Client: The target is thymidylate kinase from Streptomyces: MRAGTRPYRILALEGIDGSGKTTAVGRIAEEFGPAVRTERLSPRMGGVFRELIKESPESTARYQDLIPGALRHAAYVIDAISQFHYLDTEYARHDWLVFDRWLPTYEVYCEGRGVHDDWYRRLADLLPVPDLLIRLRTSPEVAARRVTRRGDWTADHWSAERLLADLTRLDRGYDRAFEGTAHHVVDGDRDAEVVYDEIASLLREAG

The starting minibinder is: MALLRWTPRFKRAFLRFIRRWFRRERRRFRRLLRRRARDDDDDDDDDDDAEIERALNRYRRLERQVMRDLREFLRSQ

Backbone model:
């Protein structure tokens, strides 16, 4: 899907957990009102994964721990394709769609399996290319402190050392995922107002 | 990172769940299209039904393309 043929534009905001993405997306929604629709990619496939693992005796594990990365990658792309088809008319009511995460996240969390295969390219070609792709780059140390403060599953179940190591590994994964892909980098270690002002400026300039 | 391996049993289960997911998505899409038709002040229900079926047929073509590509992917694994 070509970027210049849509009635709307797409901003995709990427970064590791604790980078400040959700705060920035919320601020965009407040400032730009109904001209912007905030969105998550692949919103329905998680239900399928949960059904699949209920047939397993390891039902207390997260589905990310039980289902192979390449398989999750394919399923998320399928869901995203259906999402744009299903919501086509609704999306056309807005000037911008703002996605909290995009395809780079799938490459990072699904181990990049199959991204060079013909089947993946054919599926990915059915998805739009974002008009603005932003990596909110936050150091793993800052991100780890933010994750610990807010208290999520990993903060509740992992040591501080394991959390930092995992965020460091994921940050390197994003380095690889963004290699050769046009994007903007915004330094996420800075104060939230400064970070937001930069993101909002990029969005206004693209509009 | 997954605990499960690429067994034929797991591949079959995955295909089954994706087919089931598509069936649910088609039903959901039909309901959405019917709601949009009711909210439109257009009095011609026959034109609405034909338009809904055309939209569903486009979705079915997408589904077939996706399922073909997915089967090819699973064979390569």
């Amino acid at each position: 899907m070509r970027a210049g043929t849509r009635p709307y534009r797409i901003l995709a905001l990427e970064g590791i957990d604790g980078s400040g993405k959700t705060t920035a997306v919320g601020r965009i929604a407040e400032e730009f009102g109904p001209a912007v629709r905030t969105e998550r990619l692949s919103p329905r496939m998680g239900g399928v994964f949960r059904e699949l693992i209920k047939e397993s005796p390891e039902s207390t594990a997260r589905y990310q721990d039980l289902i192979p990365g390449a398989l999750r990658h394919a399923a998320y792309v399928i869901d995203a394709i259906s999402q744009f088809h299903y919501l086509d008319t609704e999306y056309a009511r807005h000037d911008w769609l703002v996605f909290d995460r995009w395809l780079p996240t799938y490459e990072v969390y699904c181990e990049g399996r199959g991204v060079h295969d013909d089947w993946y390219r054919r599926l990915a070609d059915l998805l739009p290319v974002p008009d603005l792709l932003i990596r909110l780059r936050t150091s793993p140390e800052v991100a780890a402190r933010r994750v610990t403060r807010r208290g999520d599953w990993t903060a509740d179940h992992w040591s501080a050392e394991r959390l930092l190591a995992d965020l460091t590994r994921l940050d390197r994964g994003y380095d690889r995922a963004f290699e050769g892909t046009a994007h903007h980098v915004v330094d996420g270690d800075r104060d939230a107002e400064v970070v937001y002002d930069e993101i909002a400026s990029l969005l206004r300039e693209a509009g | 990172m997954a605990l499960l391996r690429w067994t034929p049993r797991f591949k079959r289960a995955f295909l089954r769940f994706i087919r089931r997911w598509f069936r649910r998505e088609r039903r959901r899409f039909r309901r959405l299209l019917r709601r949009r038709a009711r909210d439109d002040d257009d009095d011609d229900d026959d034109d609405d039904d034909a338009e809904i079926e055309r939209a569903l047929n486009r979705y079915r073509r997408l589904e077939r393309q996706v399922m073909r590509d997915l089967r090819e992917f699973l064979r390569s694994q």

Consultant: Nothing here is measured, as all structures and effects on binding are a model's predictions.

Client: The first mutant is R28->T/F29->W, in the binder's first helix. What happens?

Consultant: R28 lies against the target's Y86 and like-charged R44, and F29 against H85 and Y86. Computed binding goes down sharply, with no reliable placement of the binder. Either mutation could be responsible, and the starting design remains the incumbent.

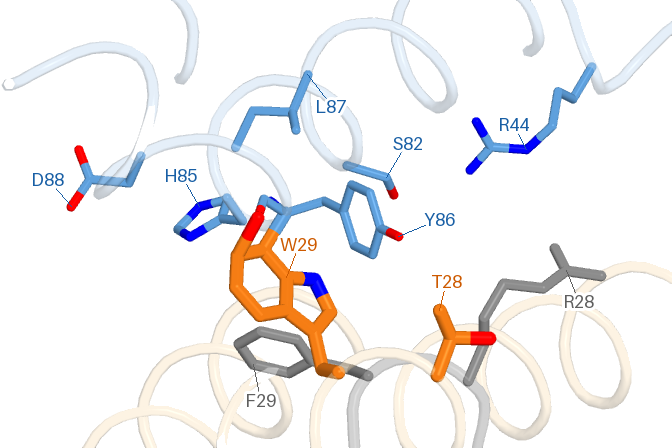
R28->T/F29->W near the target's R44, H85 and Y86, with old side chains gray, new ones orange and target residues blue. These views use one predicted model apiece and draw its polar contacts as dashes; the text goes by what most predictions agree on, which may be fewer bonds.

Client: What about F29->L/R36->Y?

Consultant: F29 meets the target's H85 and Y86, while R36, further along the helix, rests on T89. Predicted binding is far weaker. The pose is uncertain, so contacts cannot explain the loss, and neither mutation is kept.

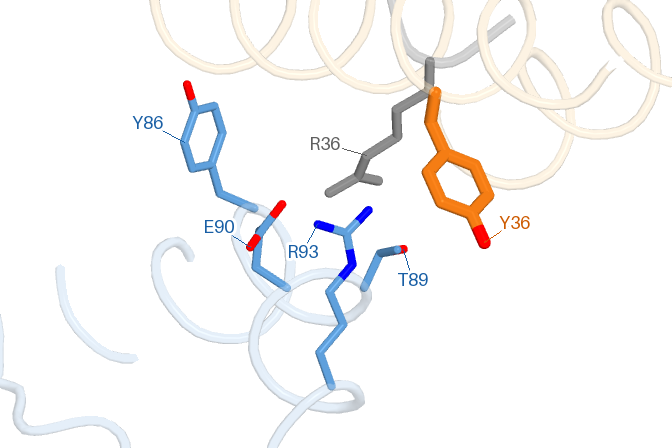
R36->Y beside the target's Y86, T89 and E90.

Client: And A2->Y/R36->H?

Consultant: A2, in the binder's opening loop, grazes the target's D65 and L66, and R36 touches T89. This mutant is predicted to bind much more weakly. It lacks a dependable pose, leaving the cause open, and is dropped.

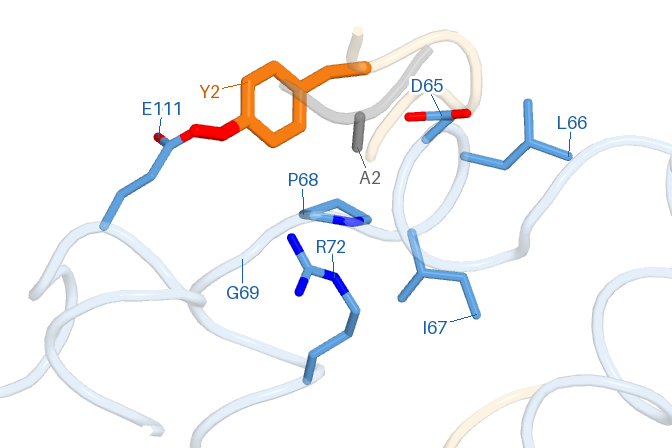
A2->Y near the target's D65, L66 and I67.

Client: What does L3->R do alone?

Consultant: L3, in the same loop, leans on the target's L66. Predicted affinity is much lower, and the binder's position becomes doubtful. Replacing a leucine pairing with a charge may forfeit a hydrophobic contact. L3 stays.

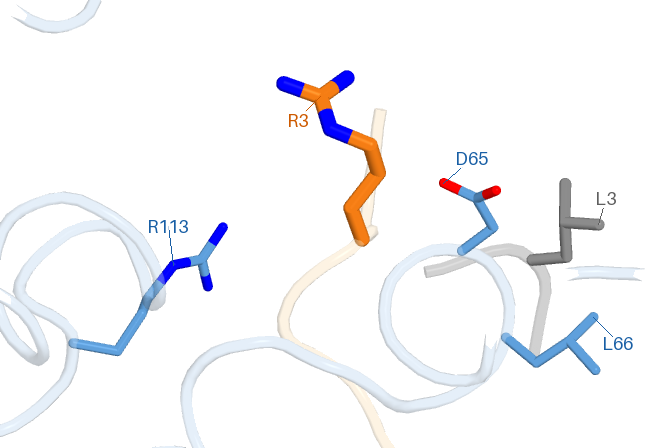
L3->R, overlaid on the earlier pose, near the target's D65, L66 and R113.

Client: How does A13->F/F14->M/R36->K fare?

Consultant: In the first helix, A13 brushes the target's L52, F14 sits against L71, and R36 against T89. The combination is predicted to diminish binding greatly. Without a trustworthy pose, no single mutation can be blamed, and all are discarded.

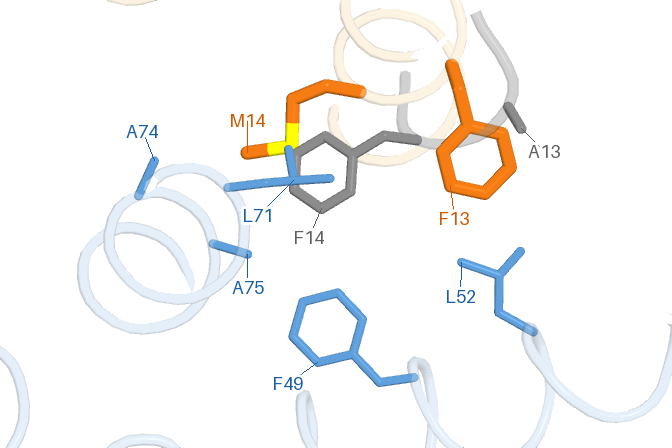
A13->F and F14->M near the target's F49, L52 and L71.

Client: Back in the loop, what about L3->N?

Consultant: This again replaces the leucine touching the target's L66. Computed binding goes down. N3 only skims P68, and since arginine also fares poorly, a nonpolar side chain probably suits this spot. The incumbent stands.

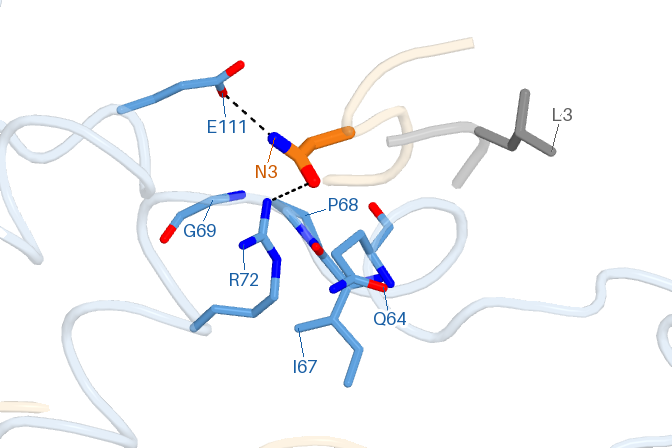
L3->N near the target's I67 and P68, with the old binder overlaid on the new pose.

Client: What comes of F14->Y/E72->A?

Consultant: F14 contacts the target's L71, and E72, in the binder's second helix, forms a salt bridge with R122. Predicted binding is stronger, making this the incumbent. Y14 keeps L71, reaches L52, and hydrogen-bonds to the backbone of L71 and A75. A72 has no lasting contact, and the binder's F17 loses E55. The added hydroxyl plausibly anchors the ring, though the two mutations are not separated.

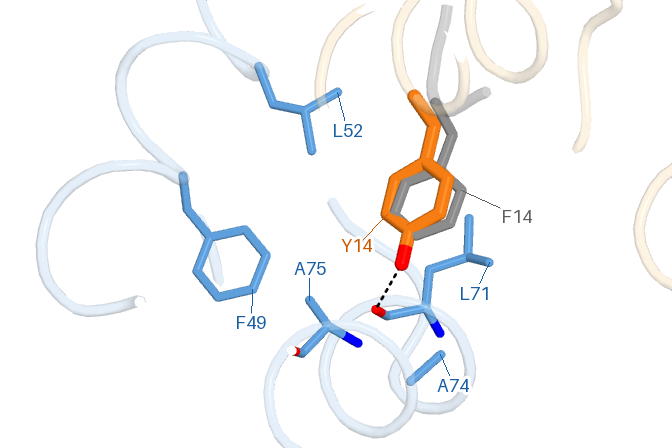
F14->Y among the target's L52, L71 and A75.

Client: On that background, R58->L?

Consultant: R58, in the second helix, makes only glancing contact with the target's H85. Predicted affinity is far lower, with no convincing pose. So faint a contact does not explain the drop. R58 stays.

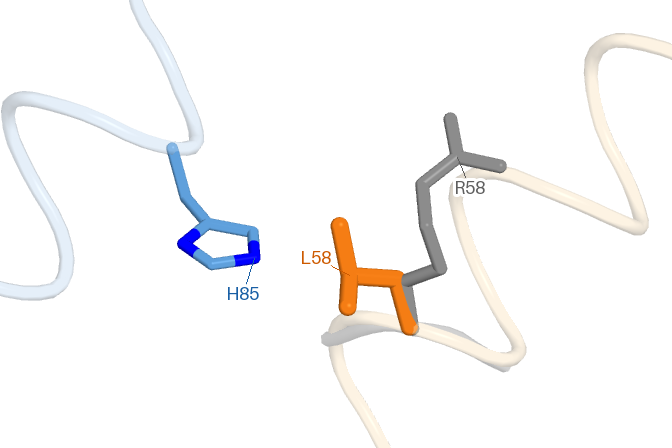
R58->L, overlaid on the earlier pose, beside the target's H85.

Client: And W21->F?

Consultant: W21, midway along the first helix, nestles among the target's M45, I78, D79 and S82. The mutant is predicted to bind more tightly and becomes the incumbent. F21 holds those contacts and adds V48. Elsewhere, the binder's F17 regains E55, I18 meets M45 and L70 meets W119, while Y14 loses L52. The smaller ring may let the helices settle more snugly.

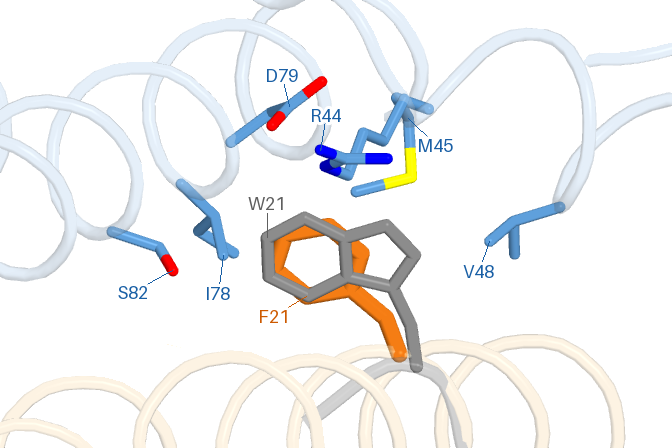
W21->F amid the target's M45, V48, I78, D79 and S82.

Client: What does F29->M change?

Consultant: F29 lies across the target's H85 and Y86. Computed binding is about level. Methionine touches the same residues, suggesting that an aromatic ring is optional here. The incumbent keeps F29.

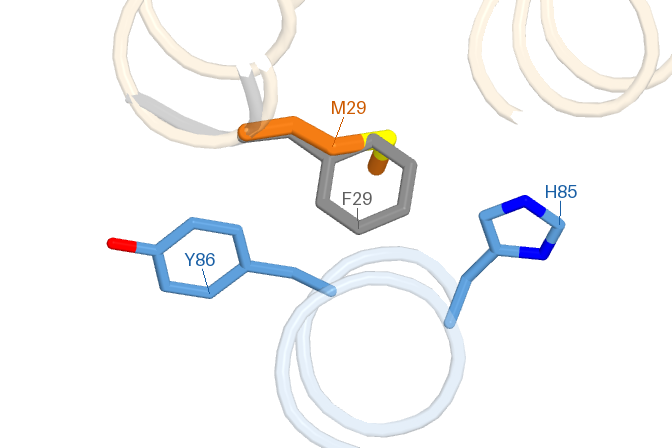
F29->M beside the target's H85 and Y86.

Client: What about reversing a charge with R36->E?

Consultant: In the incumbent, R36 rests on the target's T89 and hydrogen-bonds to it. Predicted affinity is essentially unchanged. E36 gives up those contacts and sits near the like-charged E90, so this position seems to contribute little. The mutation is not adopted.

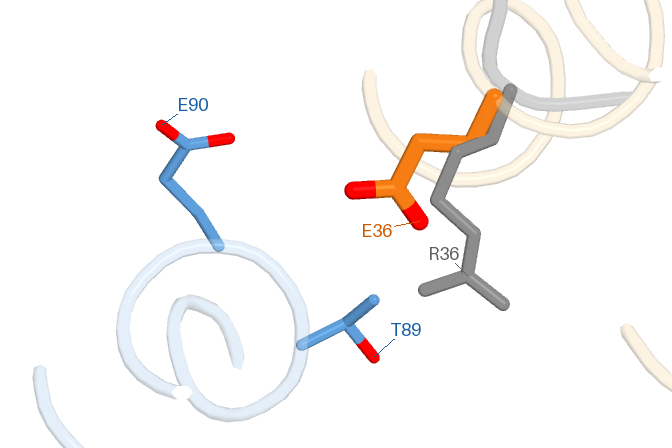
R36->E near the target's T89 and E90.

Client: How about F21->V/F22->K?

Consultant: F21 contacts the target's M45, V48, I78, D79 and S82, and its neighbor F22 also touches I78. Predicted binding is much weaker, and no credible pose emerges. Valine may underfill the site and lysine may bring charge against I78, but their effects cannot be told apart. Both phenylalanines stay.

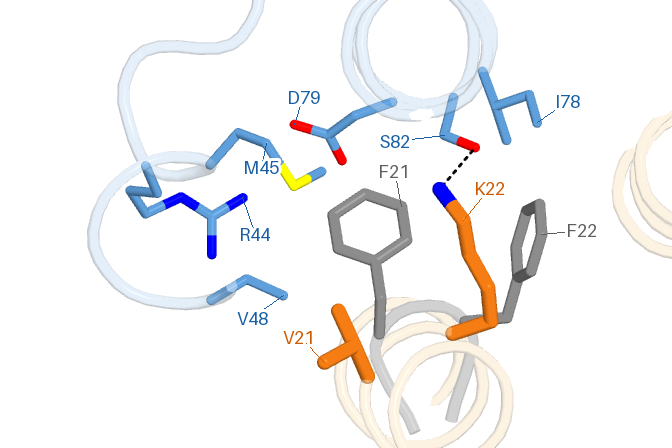
F21->V/F22->K near the target's M45, V48 and I78.

Client: And F29->A/R58->Q?

Consultant: F29 covers the target's H85 and Y86, while R58 just reaches H85. Computed binding hardly moves. A29 still touches Y86, and Q58 grazes H85. The binder's Y59 gains Y86 as R28 and L32 lose it. Apparently neither a large residue at 29 nor a charge at 58 is essential. The incumbent is retained.

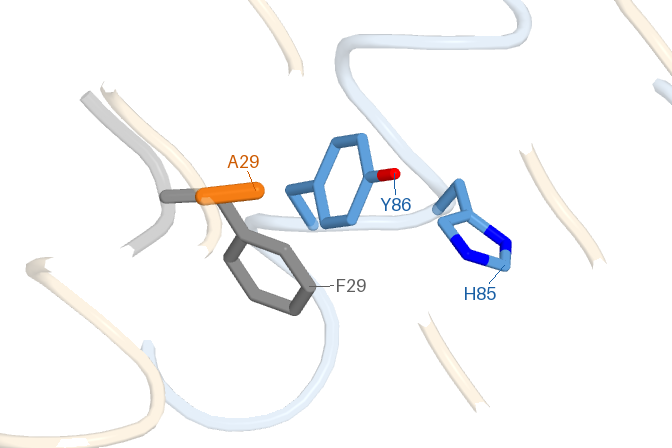
F29->A beside the target's H85 and Y86.

Client: In the second helix, what about Y59->Q/L74->E?

Consultant: Y59 hydrogen-bonds to the target's S82 and lies against S82 and H85, while L74 contacts L71. The pair is predicted to diminish binding. Q59 touches and hydrogen-bonds to H85 but loses S82, and E74 finds no stable partner. The binder's F10 slips off P68 and L71, although Y14 regains L52. Poorer packing at either site could account for it, and both mutations are set aside.

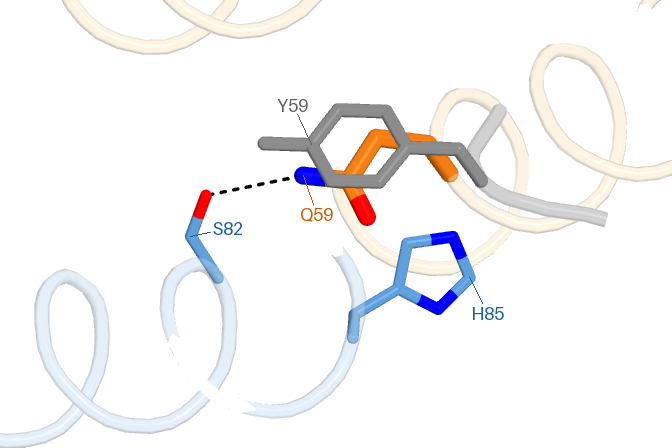
Y59->Q beside the target's S82 and H85.

Client: What happens with A13->K/F29->Y/D69->I?

Consultant: A13 is in light contact with the target's L52, F29 meets H85 and Y86, and D69, in the second helix, forms a salt bridge with R122. Computed binding goes up, and this becomes the incumbent. K13 hydrogen-bonds to S56 and the backbone of E55, Y29 touches Y86, and I69 fits against W119, R122 and L123. The binder's R36 loses its hydrogen bond to T89, and L70 leaves W119. The new hydrogen bonds and nonpolar packing may outweigh the lost salt bridge, but no mutation earns the credit alone.

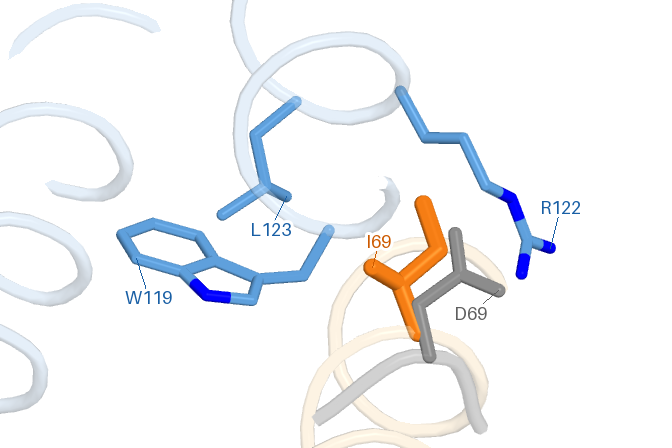
D69->I against the target's W119, R122 and L123.

Client: Which design is best overall?

Consultant: That last mutant, which carries A13->K/F14->Y/W21->F/F29->Y/D69->I/E72->A. Its predicted binding is far stronger than the starting design's, and its interface is modelled with confidence.

Its sequence is: MALLRWTPRFKRKYLRFIRRFFRRERRRYRRLLRRRARDDDDDDDDDDDAEIERALNRYRRLERQVMRILRAFLRSQ

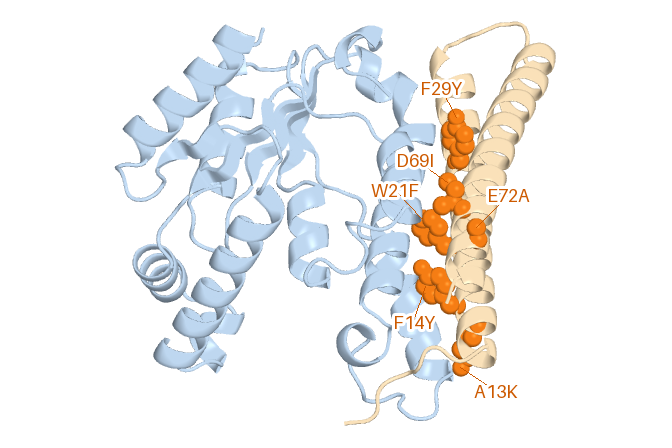
The final complex, with the target pale blue, the binder pale orange and side chains differing from the start as orange spheres.

Client: So what does this target want from a binder?

Consultant: The predictions favor two helices presenting aromatic and aliphatic side chains, with polar contacts alongside. At the center, the target's M45, V48 and I78 take phenylalanine over tryptophan at binder position 21, the only gain traced to a single mutation, with F17, I18 and F22 packing nearby. Around the target's P68 and L71, the binder supplies W6, F10, L74 and Y14, whose hydroxyl can reach the backbone.

On the second helix, the favored design sets Y59 against the target's S82 and H85, L62 and V66 against I81, and I69 and F73 against W119. Salt bridges to the target's R122 appear dispensable. Along the first helix, the binder's R16, R20 and R24 pair with the target's E51 and E55, E25 pairs with R44, and K13 hydrogen-bonds to S56. Positions 29 and 36 tolerate some very different residues, though several combinations involving them fare badly.

The predictions argue against arginine or asparagine at binder position 3 and leucine at 58. They also disfavor shrinking F21 while charging F22, and making Y59 and L74 polar together.